The target is GR217_04295, a bacterial protein of the UPF0310 family; the chain used here may be just one domain of it. The binding site spans a short helical stretch and several neighboring loops, mixing histidines, hydrophobic side chains and charges.

Target sequence: MSRNWIAVASANHVRIGREAGFMQVCHGKAAPLRRSAPGDRVIYYSPTETFGGRDRLQAFTAIGMVEETDAYQMEIHPDFRPWRRDVAWWPAMETPIRPLLGRLSFTRGRASWGYQLRFGFFEIDKNDAELIAEAMLSTPEQFELPDRLRSSRKIARAPASASLTRPSSRGSARAIEPNFG

The starting design is a 69-residue minibinder with three helices: MITEKEFRELLSEAVKYVKSKGKVSIEEFQKEAQKIFKSRGVKDKRDIDLLREFFGWFLEYYKDEKEEQ

In silico complex, binder last:
Amino acid sequence: MSRNWIAVASANHVRIGREAGFMQVCHGKAAPLRRSAPGDRVIYYSPTETFGGRDRLQAFTAIGMVEETDAYQMEIHPDFRPWRRDVAWWPAMETPIRPLLGRLSFTRGRASWGYQLRFGFFEIDKNDAELIAEAMLSTPEQFELPDRLRSSRKIARAPASASLTRPSSRGSARAIEPNFG
Amino acid sequence: MITEKEFRELLSEAVKYVKSKGKVSIEEFQKEAQKIFKSRGVKDKRDIDLLREFFGWFLEYYKDEKEEQ
């Protein structure tokens, strides 16, 4: 039975991973990635737009499936070698969490609903994952994110970061189509 | 737009700063990042956002690496 995960990072972190086909969680640690398996669903939540930001984006920013590859280290710098795992990210809309707070089992009835989202990588039940997926993958006109949150289109050029964001080797995250039916 | 070489040089500068300080708050690091951007003439918002993200990644990564030692 496939499992369902929430990963937490800024939206800009997530957009880098969406473009390149990977997830990087918990400050680049391997152990959280190894808890996941091929075919698991991953949903990113972003509290802010950027690292250390003070805004309240508070939105789900990516959804996809763990690919048939192992976790790997990416050498960004000799002293900076975070672990990554390839994910087939589905086309999706960035979706605010607030309309879902009363329906998600991990947030409803909780005074401090944001506390769980301070953990960088945690499992959620299937019903919660389906609720989030439905919101992210369904009718866009009910989607009220600001225009700058609508950056679901790939940036055609990101040359400065290309070698630093490359997937492991088969980086074809776009080859796997989600089943919307 | 900065080149990949320039990006790597800027990242190395941030790495050097964090390692020399040993303990750096997010606030201290953001101030240093701003100094780096000014001194190197980094003005493009997209470059700044990308650099800040990688800098933040390193800061958190480095704190965890020290705890494993």

All structures and effects described here come from prediction rather than measurement, and real binding may differ. Each variant is compared with the parent sequence, the best design up to that point.

## Variant 1: S12Y

Ser12, in the binder's first helix, hydrogen-bonds to the target's His77. Replacing it with tyrosine is predicted to weaken binding. The ring rests against His77 but the hydrogen bond is gone, suggesting that added bulk does not make up for a well-placed small hydroxyl.

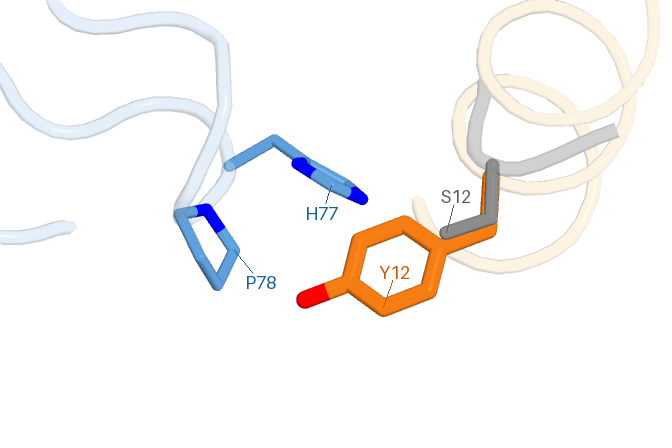
S12Y beside the target's His77 and Pro78, with the old side chain gray, the new one orange and target residues blue. Throughout, dashed lines are the polar contacts of just the one model drawn; the description keeps to bonds found in a majority of the models.

## Variant 2: I2M, E53Q, E68F

Binder Ile2 grazes target Ala160, and Glu68 forms a salt bridge with target Lys29. Glu53, in the third helix, hydrogen-bonds to the target's Ser10 and Phe51 backbone while lying against Asn12, His13, Ile16 and Phe51.

Together, the substitutions are predicted to impair binding. Gln53 bonds to the His13 backbone instead of its former partners, Phe68 cannot form a salt bridge, and Met2 only brushes target Phe180. The lost polar interactions are plausible causes, though their effects cannot be separated.

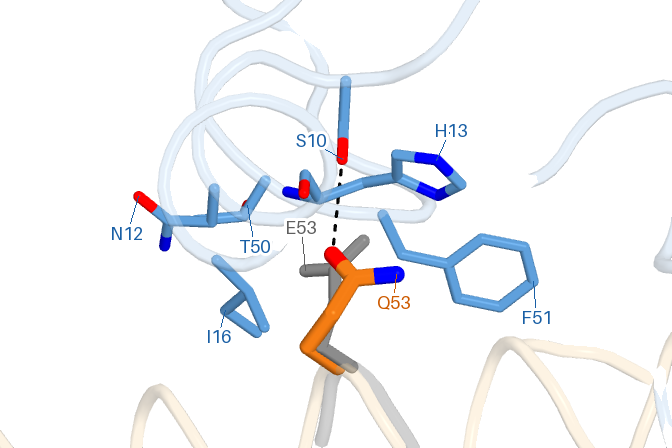
E53Q among the target's Ser10, Asn12, His13, Ile16 and Phe51.

## Variant 3: F54V, W57Y, E68D

In the third helix, Phe54 contacts target Ile76 and Leu164. Trp57 hydrogen-bonds to target His13 and also touches Ile16, Gln24, Ile76 and Phe80, while Glu68 pairs with Lys29.

Predicted binding is essentially unchanged, and the parent sequence stays. The binder shifts: Val54 makes little contact and Asp68 none that lasts, but Tyr57 bonds to the target's Ser10 backbone and meets His13 and Phe51. New contacts elsewhere, including binder Leu11 against target Ile76, may offset the losses.

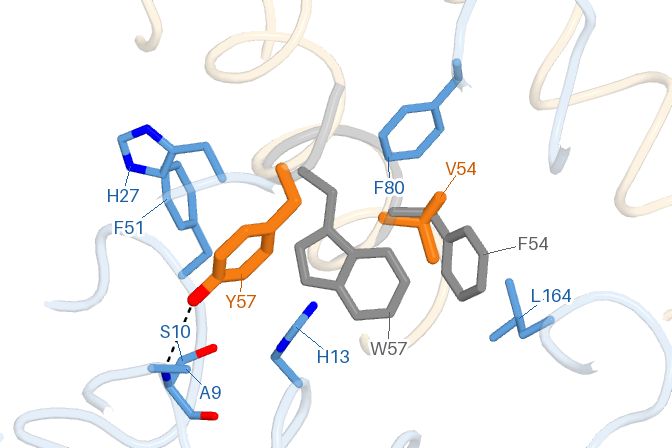
W57Y and F54V with the target's Ser10, His13, Phe51, Phe80 and Leu164.

## Variant 4: L50D

Leu50, in the third helix, leans on target Ile16. Aspartate here is predicted to boost binding. It forms a salt bridge with target Arg15 and a hydrogen bond with Ser161, so this spot probably suits a negative charge better than a hydrocarbon. L50D joins the parent sequence.

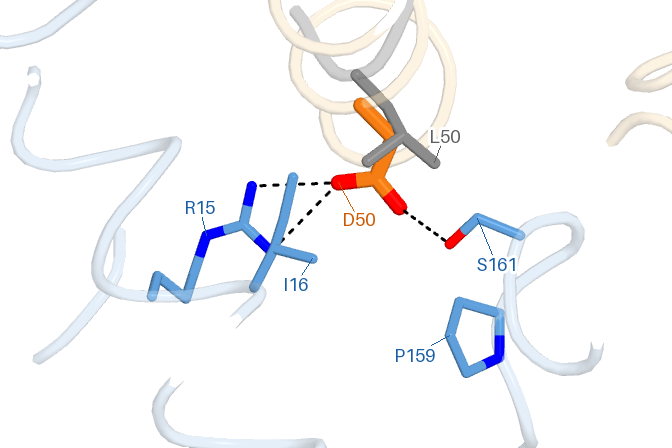
L50D near the target's Arg15, Ile16 and Ser161.

## Variant 5: F7N, V15I, E68D

In the first helix, Phe7 sits against target Ala160, Ser161 and Leu164, and Val15 against His77. Glu68 now only skims Lys29.

This combination is expected to hurt. Ile15 keeps the His77 contact and Asp68 makes a salt bridge with Lys29, but Asn7 hardly reaches Leu164, and binder Phe54 loses target Ile76. Reduced hydrophobic packing is a likely explanation, although F7N is not tested alone.

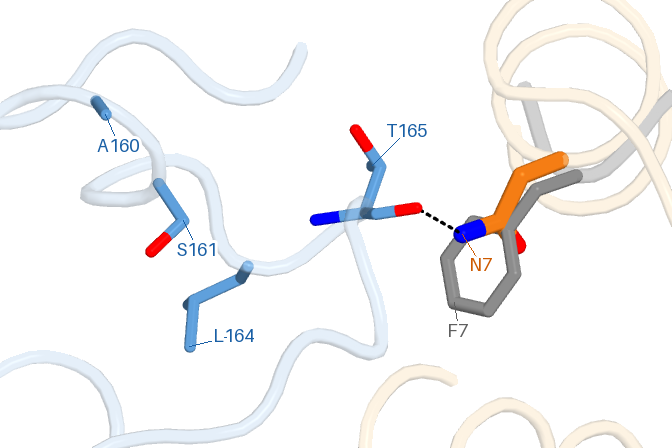
F7N beside the target's Ala160, Ser161 and Leu164.

## Variant 6: E4R

Glu4, at the start of the first helix, touches target Ala160. Reversing its charge has no clear effect on predicted binding. Arg4 keeps the same contact, and neither residue has a charged partner, which may explain the indifference. The substitution is not kept.

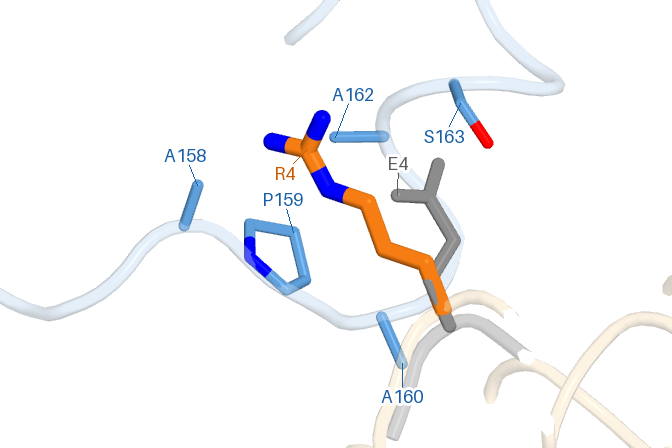
E4R near the target's Pro159, Ala160 and Ser163.

## Variant 7: S12Q, K19Y, E53S

Binder Ser12 now touches target His77 only lightly, Lys19 forms a salt bridge with Asp79, and Glu53 bonds to Ser10 and the Phe51 backbone.

The three substitutions are predicted to diminish binding sharply, leaving no reliable placement for the binder. Tyrosine lacks the charge to pair with Asp79, and serine is probably too short to reach Glu53's partners, but the blame cannot be assigned.

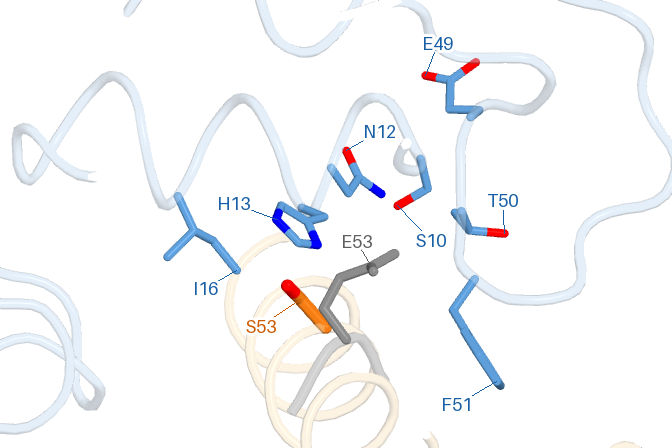
E53S overlaid on the parent's pose, with the target's Ser10, Asn12, His13 and Phe51.

## Variant 8: F54Y

Binder Phe54 contacts target Ile76, Ser161, Leu164 and Thr165. Adding a hydroxyl leaves predicted binding about level, so the parent sequence stands. Tyr54 settles against Ile16 and Ile76, while binder Trp57 loses Ile76. One set of packing contacts seems to be traded for another.

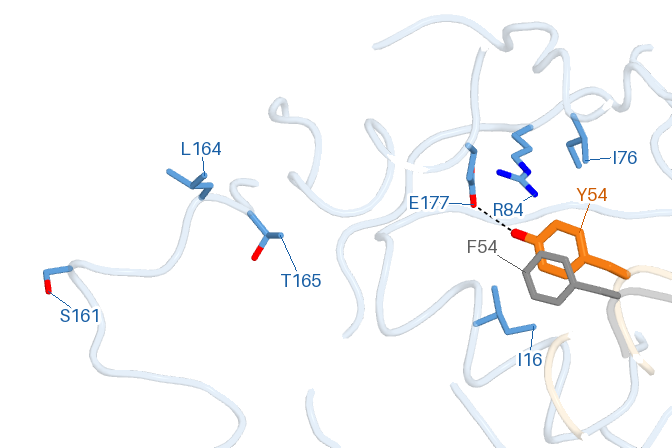
F54Y with the target's Ile16, Ile76, Leu164 and Thr165.

## Variant 9: E53L

Here the binder's Glu53, bonded to target Ser10 and the Phe51 backbone, is changed alone. Leucine is predicted to weaken binding. It still lies against Asn12, His13 and Ile16, but its side chain cannot hydrogen-bond, and binder Trp57 also loses its bond to His13. Together with the glutamine and serine variants, this suggests that the position needs both the reach and the carboxylate of glutamate.

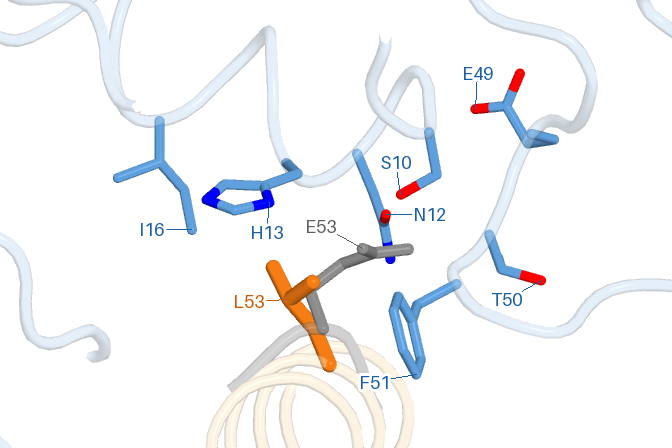
E53L among the target's Ser10, Asn12, His13, Ile16 and Phe51.

## Variant 10: F58E

Phe58, in the third helix, rests on target Phe80. Glutamate is predicted to impair binding severely, and no dependable bound arrangement emerges. It probably removes useful aromatic packing while bringing a negative charge next to a hydrophobic ring and near target Asp79.

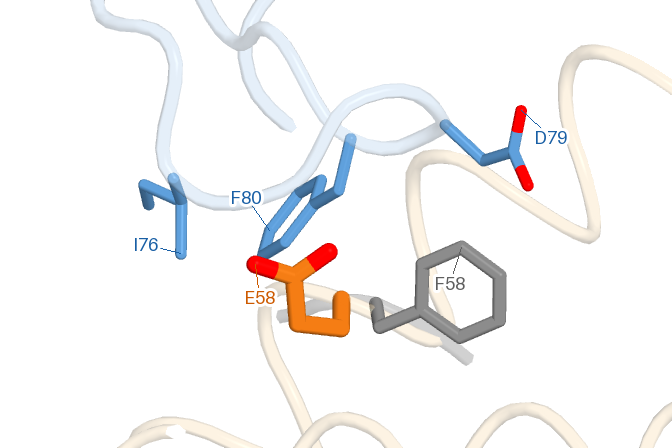
F58E superimposed on the parent's pose, beside the target's Ile76, Asp79 and Phe80.

## Variant 11: L11R, D49S, E60Y

Binder Leu11 grazes target Ile76 and Leu164, and Asp49 grazes Asn12 and Arg15. Glu60 hydrogen-bonds to target His27 and touches Phe51.

This set is expected to hurt badly, with the binder's position becoming uncertain. Arginine may fit poorly in the hydrophobic surroundings of Leu11, and tyrosine may disrupt the His27 bond, but neither idea is tested separately.

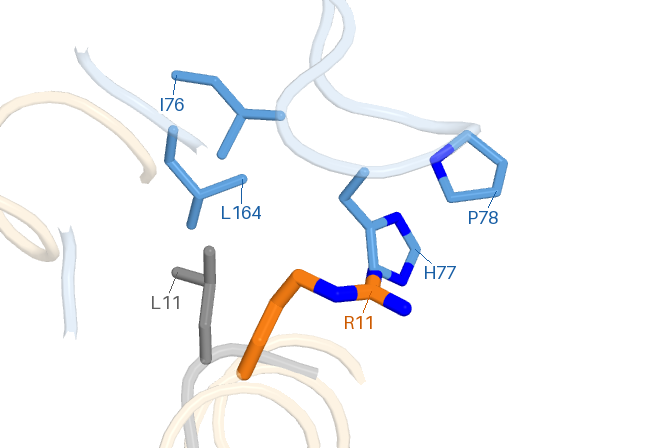
L11R laid onto the parent's pose, near the target's Ile76, His77 and Leu164.

## Variant 12: E4F

Binder Glu4, which touches target Ala160, now becomes aromatic. Predicted binding hardly moves, and the substitution is dropped. Phe4 lies against Ser163 and Leu164, but binder Arg8 loses its contacts with those same residues, so the gain and loss may cancel.

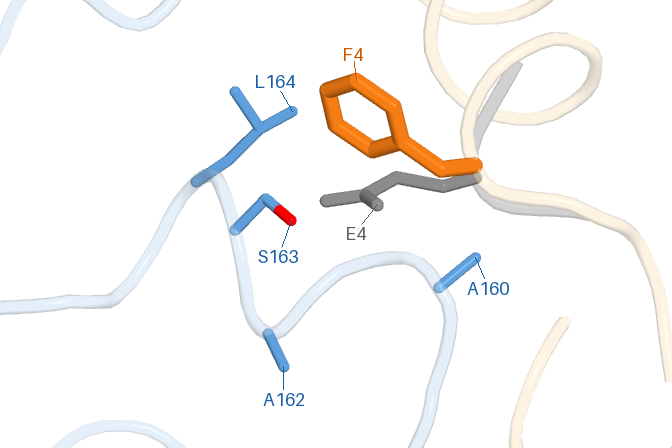
E4F beside the target's Ala160, Ser163 and Leu164.

## Variant 13: D64S

Asp64, late in the third helix, hydrogen-bonds to target His27 and forms a salt bridge with Lys29. Serine is predicted to be roughly neutral and is not adopted. It still touches His27 and now hydrogen-bonds to Lys29, suggesting that a small polar group can stand in for the charge.

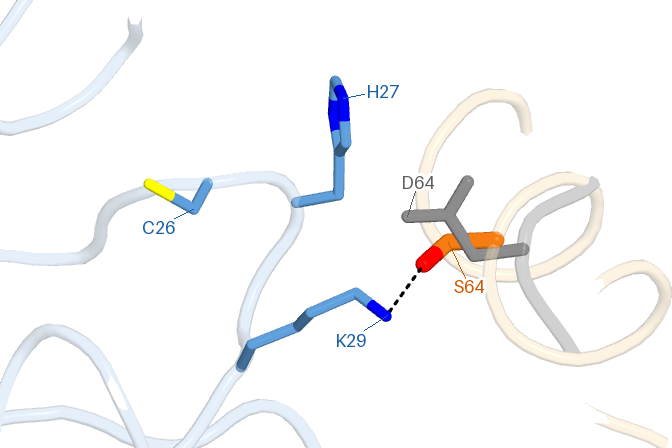
D64S with the target's Cys26, His27 and Lys29.

## Variant 14: M1V, R46Y, F58Q

Binder Met1 touches target Arg157, and Phe58 rests on Phe80. Arg46 forms a salt bridge with target Glu19 and lies against Pro159 and the like-charged Arg15.

A steep drop in binding is predicted, with no trustworthy model of the complex. As in F58E, position 58 loses its ring, which could be enough, though losing the Glu19 salt bridge may contribute.

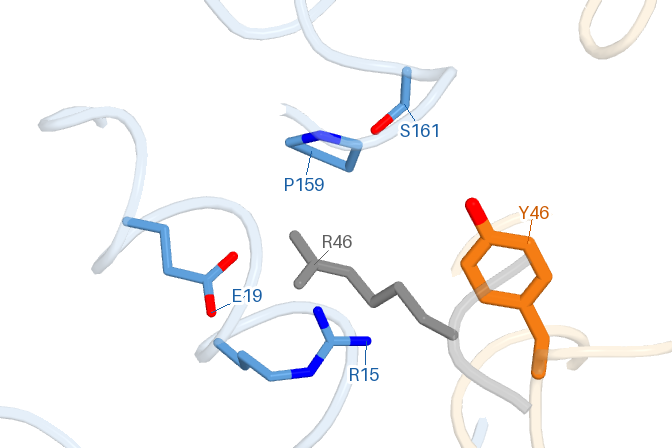
R46Y overlaid on the parent's pose, near the target's Arg15, Glu19 and Pro159.

## Variant 15: I26K

Ile26, in the second helix, contacts target Phe51. With lysine, predicted binding stays much the same, and the parent sequence is retained. Lys26 also lies against Phe51, perhaps using the hydrocarbon part of its side chain as isoleucine does.

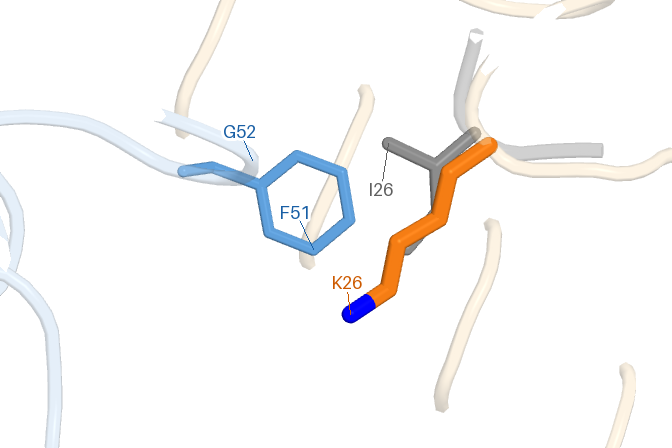
I26K beside the target's Phe51 and Gly52.

## Variant 16: E27D, F29L, F58Y

In the second helix, Glu27 forms a salt bridge with target Arg54, while Phe29 has no lasting target contact. Binder Phe58 rests on target Phe80.

These substitutions are predicted to strengthen binding, and all are carried forward. Asp27 keeps the salt bridge, Leu29 still makes no stable contact, and Tyr58 preserves the aromatic packing. Binder Glu53 gains a hydrogen bond to target Asn12. A subtle adjustment of fit may be responsible, but the contacts do not single out any substitution.

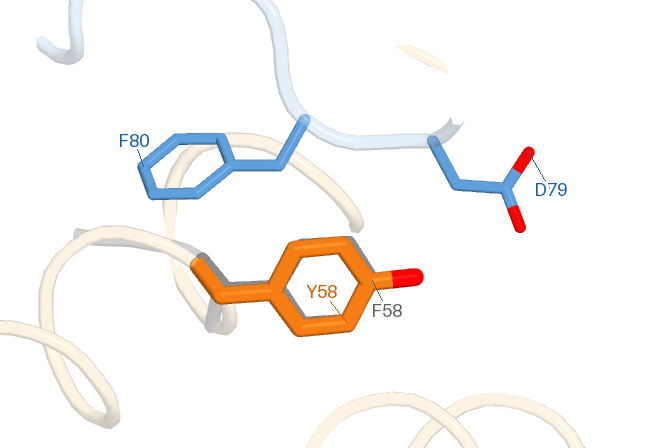
F58Y next to the target's Asp79 and Phe80.

## What this target wants from a binder

The best design carries E27D, F29L, L50D and F58Y, and is predicted to bind better than the starting design, with a confidently modelled interface.

Final sequence: MITEKEFRELLSEAVKYVKSKGKVSIDELQKEAQKIFKSRGVKDKRDIDDLREFFGWYLEYYKDEKEEQ

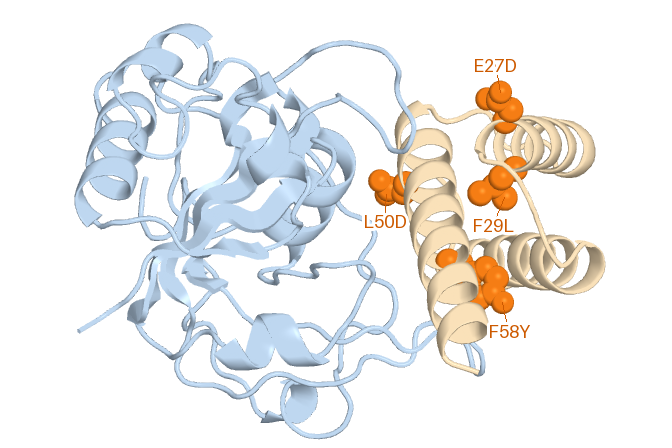
The final complex, with the target pale blue, the binder pale orange and side chains that differ from the start as orange spheres.

The binder's third helix carries most of the interface. The predictions favor aspartate at position 50, facing target Arg15; glutamate at 53, bonding to Ser10, Asn12 and the Phe51 backbone; and an aromatic ring at 58, against Phe80. Binder Phe54, Trp57 and Tyr61 add packing, although the first two can be changed together at little predicted cost if the binder shifts.

Around this core, the predictions favor a small hydroxyl at binder position 12 for target His77 and, less certainly, a hydrophobic ring at 7. The final model also pairs binder Lys19 with target Asp79, Asp27 with Arg54, and Arg46 with Glu19, though none of these salt bridges is tested alone. Positions 4, 26 and 64 accept the substitutions tried without clear benefit.

The changes to avoid, according to the predictions, are tyrosine at position 12, replacing Glu53 and, above all, exchanging the ring at 58 for a charged or polar non-aromatic side chain.